The surface covered by this minibinder centered on an exposed β-strand edge of a homing nuclease, together with a nearby helix and a patch formed by the N-terminal part of the chain. All structures and outcomes described here came from computation, and none was measured.

Target sequence: MKEMWLKLDNNYSVSNLGRVKSFLKNSGGNILKQSTDNYGYKRVGIKGQDGKWKIVQVHRLVAKLFCDGQFEGAVVNHLDEDKSNNNFLNLKWCTLKENNNYGTAIERMRNKKSQPIYSLNPINGEVTFYKSMTEAEKQGYHSGHISACCKGKQRTHKGLSWHKI

Starting binder: MRRRFRIDLRASSDPQEVFQSFLRRYRRLRRRFDPNSPAQDLLELAGFGILFEVLPDLLEADEGDTITFTIDIDDDAGVVRLRRRFRRR

Predicted starting complex, target first:
Amino acid sequence: MKEMWLKLDNNYSVSNLGRVKSFLKNSGGNILKQSTDNYGYKRVGIKGQDGKWKIVQVHRLVAKLFCDGQFEGAVVNHLDEDKSNNNFLNLKWCTLKENNNYGTAIERMRNKKSQPIYSLNPINGEVTFYKSMTEAEKQGYHSGHISACCKGKQRTHKGLSWHKI
Amino acid sequence: MRRRFRIDLRASSDPQEVFQSFLRRYRRLRRRFDPNSPAQDLLELAGFGILFEVLPDLLEADEGDTITFTIDIDDDAGVVRLRRRFRRR
């Protein structure tokens, strides 16, 4: 998955993979080291526009910029229950009353015991998403070779790169 | 079911503008499907594909350029194809 950076403010950017970059020391930015609180959540120190330092939760920053569905009083849930996994695909805005019945597409596919994958054609840039390995096999690809690509043991299969989501 | 959609996005150096423009188009597209349709999962995957494989390139393109994304959803096959084409202003 390609890393994408969105601006939080003039001094900070956040990536879809859960990294936070500060531009306070240089224009190229520095990746902030993250601490873990008593509950297992990743945190970073951010200097606010008022000049005051505050500690903020990384998963909330990522969800604010990358996840649809924020509302007043919403909390951010880690779909795989790993509080260190702040990839935006693992995050969802929800209420305390909300059941997990309407998670992300990734969560719904994992709950069906499938692993969604995608291929990238390096010549034309076409991206093809498959709900699981089975769907790719139906399109004429070999699951063993796809798995090897996803594990980094093989670079391509039938001219495509293959990736887990 | 098989459906094809186009989303036209304008290049900008402001990633928030690009992301919000995409979200507006994506929400409009999702409303055209039954909320319980299997296509909703594939449409969400297509939206993430645009965000993570293509939008970074849009942020580096010249201001005012347009990217057309063609999204081809084949729900029976469980496949989404995403193509992009740049257009110069």

In the starting model, binder strand 3 paired with the target's backbone at Val127, Phe129 and Lys131. Binder helix 2 lay against target Ala105, Arg108, Met109 and Phe88, while helix 1 reached target Leu6 and Phe66. Each variant was compared with the reference, meaning the best design up to that point.

## Variant 1: P15V/G78Y

P15V/G78Y was predicted to diminish binding. In the binder, Pro15 of helix 1 had rested against target Leu6, and Gly78 of strand 3 had shared a backbone hydrogen bond with target Lys131. A tyrosine might have crowded that pairing, but the complex could not be modelled reliably, so the cause remained open.

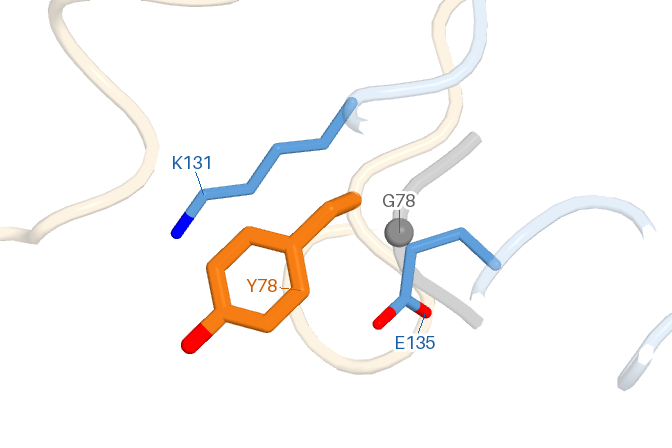
G78Y near target Lys131 and Glu135, with the old side chain gray, the new one orange and target residues blue. Throughout, dashed lines are the polar contacts of just the one model drawn; the text goes by what most predictions agree on, which may be fewer bonds.

## Variant 2: P15I/F19M/R27K/A77R

The predicted effect of P15I/F19M/R27K/A77R was negative. Binder Pro15 and Phe19 had covered target Leu6, with Phe19 also reaching Phe66, and binder Arg27 had formed a salt bridge with target Asp68. Loop residue Ala77 had only grazed the target. Losing the aromatic ring may have weakened helix 1's grip, though no dependable binding mode emerged to show it.

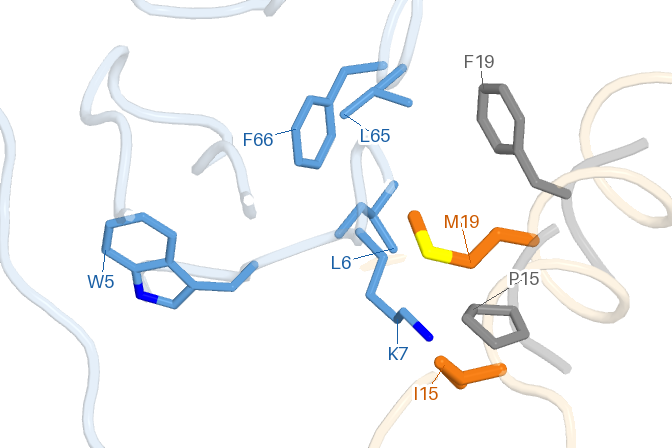
F19M and P15I beside target Leu6, Lys7 and Phe66.

## Variant 3: Y26F

Y26F was predicted to be tolerated, with essentially no change, and was not kept. Neither ring made a lasting target contact from this helix 1 position, which suggested the hydroxyl mattered little in this arrangement. Elsewhere, binder Phe48 picked up target Ile165, while binder Glu44 lost its salt bridge to target Arg108.

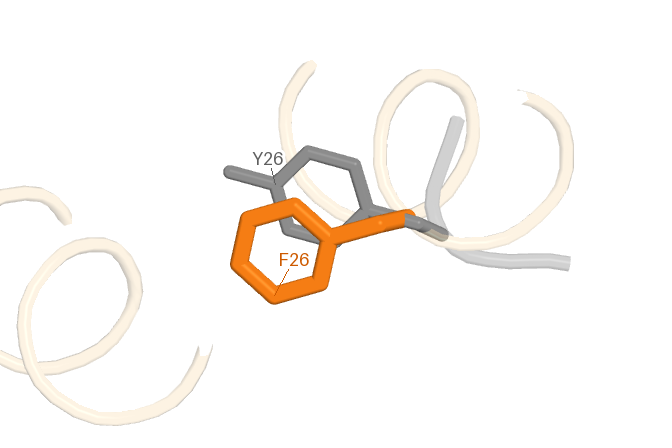
Y26F, with no target residue near enough to be drawn.

## Variant 4: F48Y/R81L

With F48Y/R81L, predicted affinity decreased. Binder Phe48 on helix 2 had nestled against target Phe88 and Leu89, and binder Arg81 on strand 3 had lain across target Thr128. Burying a hydroxyl among nonpolar groups can be costly, but the model was too uncertain to separate that from the leucine's effect.

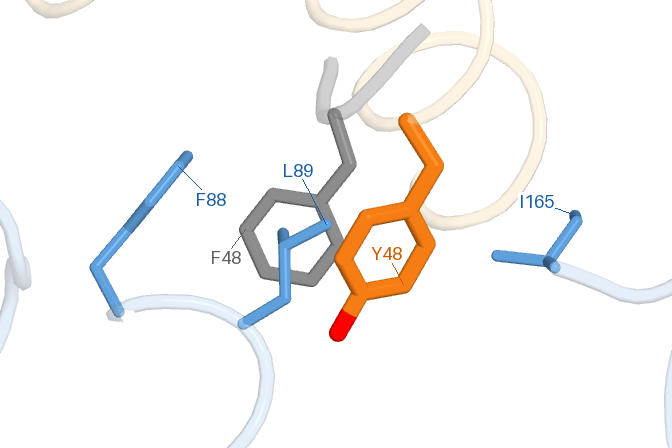
F48Y next to target Phe88, Leu89 and Ile165.

## Variant 5: V80A

V80A was predicted to be advantageous and became the reference. This strand 3 residue kept its backbone hydrogen bond to target Phe129 and now also packed against it, as did binder Ala46. Binder Asn36 gained a hydrogen bond to target Arg108. The smaller side chain perhaps let the binder settle closer in this particular arrangement.

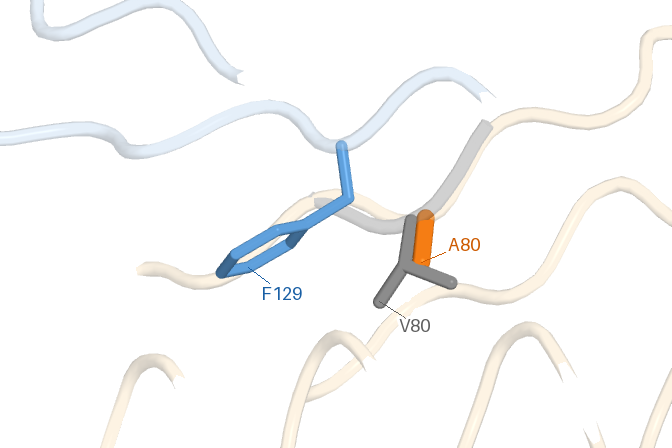
V80A against target Phe129.

## Variant 6: R27F/G49R/P56T/L82M

R27F/G49R/P56T/L82M was predicted to be damaging, and its placement was unreliable. Phenylalanine could not replace binder Arg27's salt bridge to target Asp68, and G49R put a long, charged side chain where helix 2 skimmed target Phe129. Binder Pro56 had touched target Lys2, and Leu82 had covered target Val127 and Phe129. Any of these changes could have contributed.

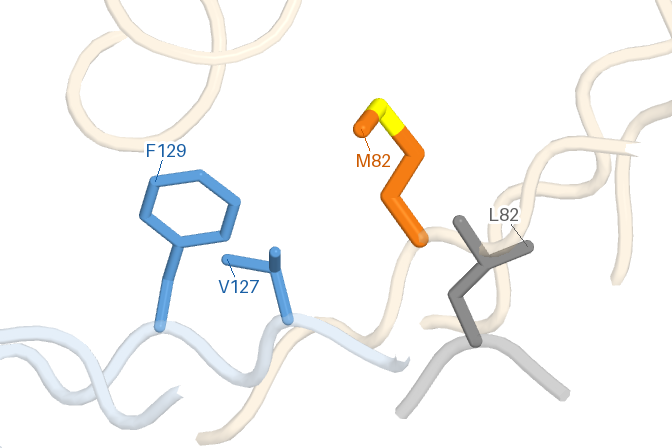
L82M beside target Val127 and Phe129.

## Variant 7: R83F

On its own, R83F was predicted to diminish binding. Binder Arg83 on strand 3 had both leaned on target Glu126 and formed a salt bridge with it. Phenylalanine offered that carboxylate no charged partner, a plausible reason why the complex no longer took a well-defined form.

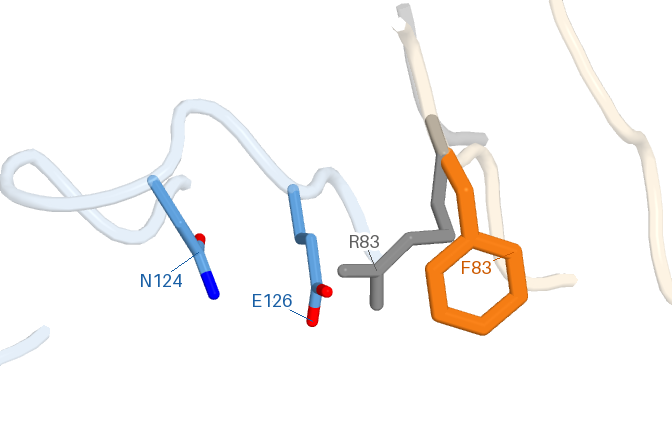
R83F near target Asn124 and Glu126.

## Variant 8: D41A/L42F/F52Y/G78Y

Predicted affinity fell with D41A/L42F/F52Y/G78Y. Alanine removed the charge that paired binder Asp41 with target Arg108. Binder Leu42 and Gly78, both contacting target Lys131, became bulky aromatics, and binder Phe52 gained a hydroxyl beside target Met1 and Leu89. As with the earlier variant carrying G78Y, no trustworthy complex resulted, but that mutation was never isolated.

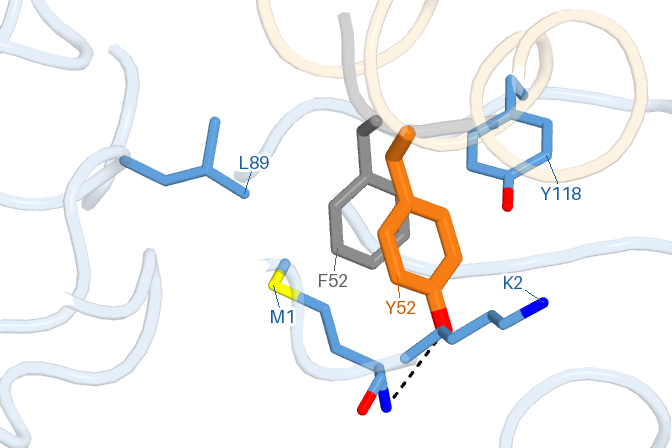
F52Y among target Met1, Lys2, Leu89 and Tyr118.

## Variant 9: P15D/L23R/D41V/L82V

The predicted effect of P15D/L23R/D41V/L82V was about neutral, so the reference stayed. Binder position 15 gave up a marginal contact with target Leu6, and Val41 lost the aspartate's contacts, including the salt bridge to target Arg108. Binder Arg23 formed a new one with target Asp68, possibly compensating. Binder Val82 kept the backbone bond to target Val127 and the packing on Phe129.

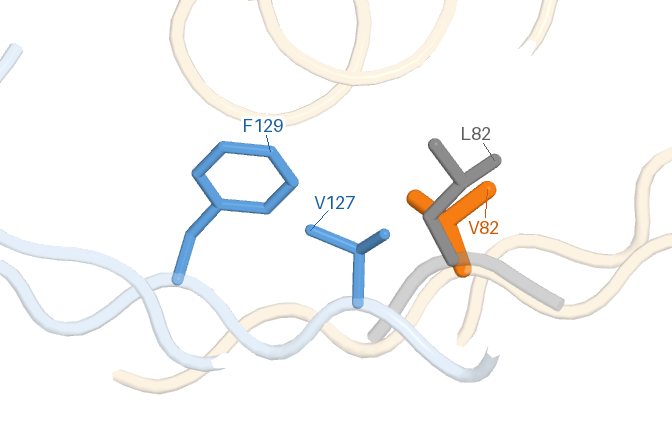
L82V alongside target Val127 and Phe129.

## Variant 10: N36G/L51E

N36G/L51E was predicted to boost binding, and both mutations were carried forward. In the binder's loop, Gly36 gave up the asparagine's hydrogen bond to target Arg108. On helix 2, Leu51 had contacted target Phe88, whereas Glu51 lay against target Leu96. The change of partner hinted that the helix had resettled, but these contacts did not explain the gain.

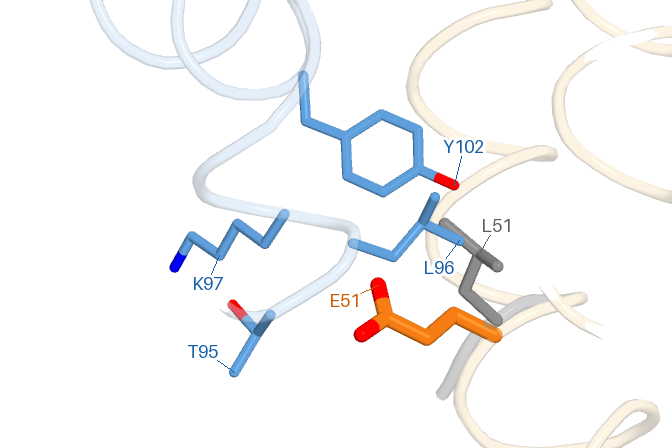
L51E near target Leu96, Lys97 and Tyr102, with the old binder laid onto the new pose.

## Variant 11: Q20R/L23R/E44D/F86L

Predicted affinity increased greatly with Q20R/L23R/E44D/F86L, which became the reference. Binder positions 20 and 86 had no persistent target contact before or after. Binder Arg23 only brushed target Asn101 and Tyr102, where leucine had touched Asn100. The shorter Asp44 stayed on target Tyr102 but let go of Ala105.

The binder also shifted, and its Leu45 gained target Ile106, Tyr130 and Ile165. Better burial of this leucine was a likely source of the improvement, although no single mutation could be credited.

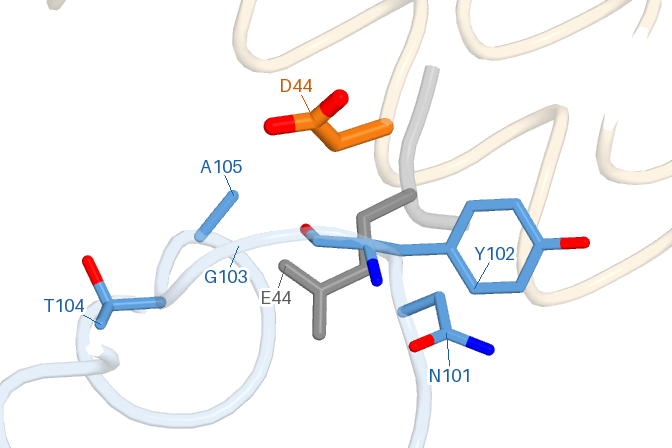
E44D beside target Asn101, Tyr102 and Ala105.

## Variant 12: R25Q/E53H/A80V/R81Y

R25Q/E53H/A80V/R81Y had a positive predicted effect and took over as the reference. Binder position 25 remained out of contact. His53 on helix 2 stayed against target Tyr118 but lacked the glutamate's salt bridge to target Lys97. Binder Val80 and Tyr81 retained the contacts with target Phe129 and Thr128, respectively, so alanine at 80 was no lasting requirement.

Binder Gly78 regained its backbone bond to target Lys131, and Arg84 reached target Gly125. Valine and tyrosine both suit β-strands and may have steadied this longer pairing.

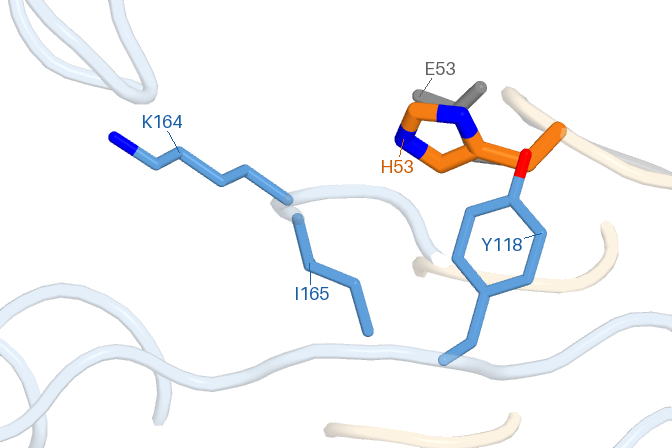
E53H near target Tyr118, Lys164 and Ile165, with the old binder placed on the new pose.

## Variant 13: Q16F/Y26L/D44W/L82E

Q16F/Y26L/D44W/L82E was predicted to be severely damaging, leaving no credible bound arrangement. Binder Gln16 had made no regular contact, but Tyr26 and Asp44 had both packed against target Tyr102. L82E placed a charge where leucine had covered target Val127 and Phe129. Burying a carboxylate there was probably unfavorable, and the changes around Tyr102 may have added to the loss.

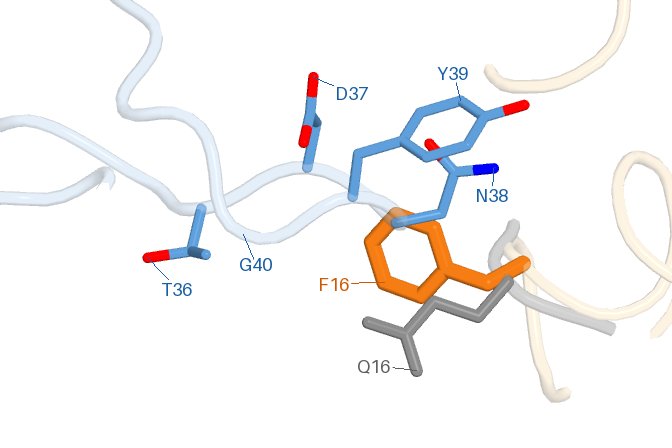
Q16F near target Asp37, Asn38 and Tyr39, with the variant laid onto the earlier design's pose.

## Variant 14: Y26E/I50Y/A77M/L82V

Predicted affinity dropped sharply with Y26E/I50Y/A77M/L82V, and the model could not place the binder with confidence. Y26E removed a ring from target Tyr102, while I50Y enlarged a helix 2 residue already against target Phe129. Binder Ala77 had been peripheral, and L82V had appeared in a tolerated variant. Positions 26 and 50 therefore seemed the likelier causes.

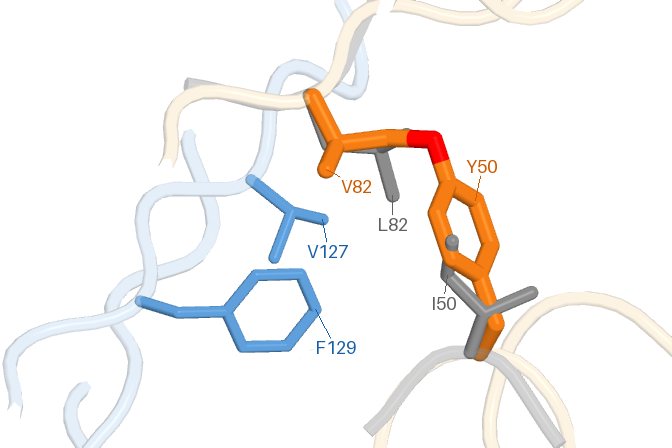
L82V and I50Y by target Val127 and Phe129, with the variant set on the earlier design's pose.

## Variant 15: H53W

The single mutation H53W was predicted to diminish binding substantially. Tryptophan still touched target Tyr118, but the binder moved, and its Asp44, Leu45 and Ala46 lost target Tyr102, Ile165 and Phe129, respectively. Glutamate and histidine had both fitted here, so the larger indole probably pushed helix 2 out of position.

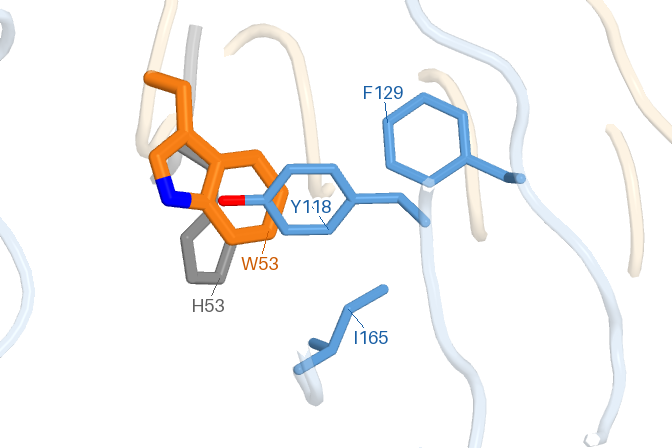
H53W among target Tyr118, Phe129 and Ile165, with the old binder laid onto the new pose.

## Variant 16: Y81S/R84Y

Y81S/R84Y had a strongly negative predicted effect. Binder Ser81 scarcely reached target Thr128, and Tyr84 lost the arginine's hydrogen bond to the backbone of target Gly125. The binder shifted, its Gly78 lost the bond to target Lys131, and its Phe48 and Phe52 moved onto target Asp80. Weaker side-chain support apparently loosened the strand pairing.

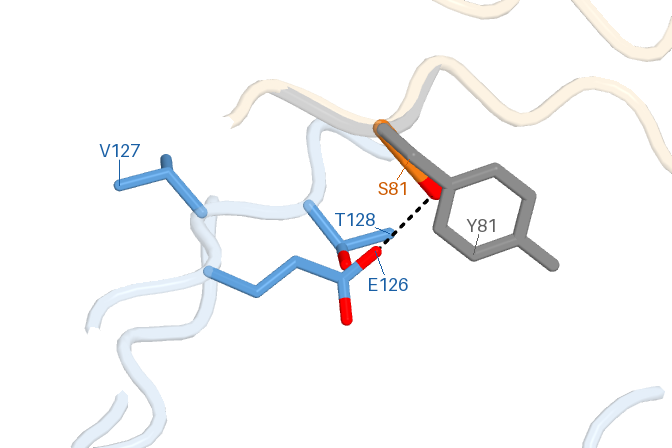
Y81S beside target Glu126, Val127 and Thr128, with the old binder placed on the new pose.

## Variant 17: G49Y/A77Y/G78L/Y81I

G49Y/A77Y/G78L/Y81I was predicted to be highly damaging. The binder docked differently, with its Tyr49 against target Tyr118, Val127 and Phe129, and its Tyr77 against target Thr128, Tyr130 and Gln139. Binder Leu78 bonded to target Phe129 instead of Lys131, and Ile81 faced target Glu126 instead of Thr128. The strand had slipped by two residues, perhaps because the added bulk did not fit the previous register.

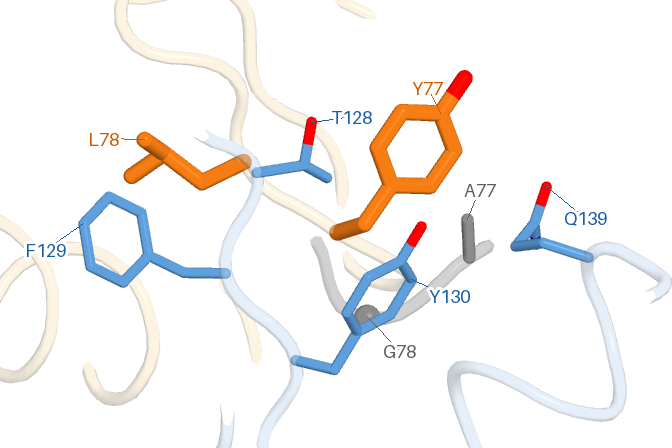
G78L and A77Y near target Thr128, Phe129, Tyr130 and Gln139, with the old binder laid onto the new pose.

## The overall best design

Variant 12 finished best, with a confidently modelled interface and much higher predicted affinity than the start. It carried Q20R/L23R/R25Q/N36G/E44D/L51E/E53H/R81Y/F86L, with position 80 back at valine.

Final binder: MRRRFRIDLRASSDPQEVFRSFRRQYRRLRRRFDPGSPAQDLLDLAGFGIEFHVLPDLLEADEGDTITFTIDIDDDAGVVYLRRRLRRR

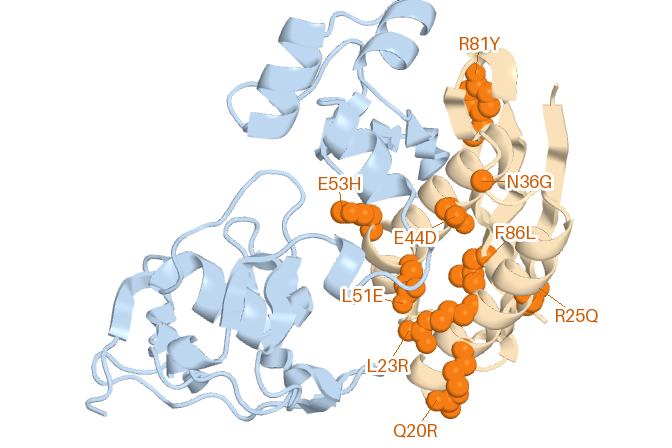
The final complex, with the target pale blue, the binder pale orange and side chains that differ from the start as orange spheres.

## What this target wants

The predictions favored a binder strand paired in register along target Gly125 to Lys131. On the binder, that meant glycine at 78, a small nonpolar residue at 80, leucine at 82, and a large side chain at 81 over target Thr128. They also favored arginines at 83 and 84, facing target Glu126 and Gly125.

Beside the strand, the preferred models used binder Leu45, Ala46, Phe48 and Ile50 to cover the hydrophobic surface formed by target Ile106, Met109, Phe129 and Ile165. Target Tyr102 was enclosed by binder Phe22, Tyr26, Asp44, Phe48 and a hydrogen-bonding Glu51. Binder Asp41 paired with target Arg108, though that bridge appeared replaceable, and a moderately sized residue at 53 suited target Tyr118.

The clearest things to avoid, according to the predictions, were tryptophan at binder position 53 and phenylalanine at 83, each tested alone. Combined mutations argued more tentatively against bulk at 49, 50 and 78, a charge at 82, and losing the aromatic rings at 26 and 81.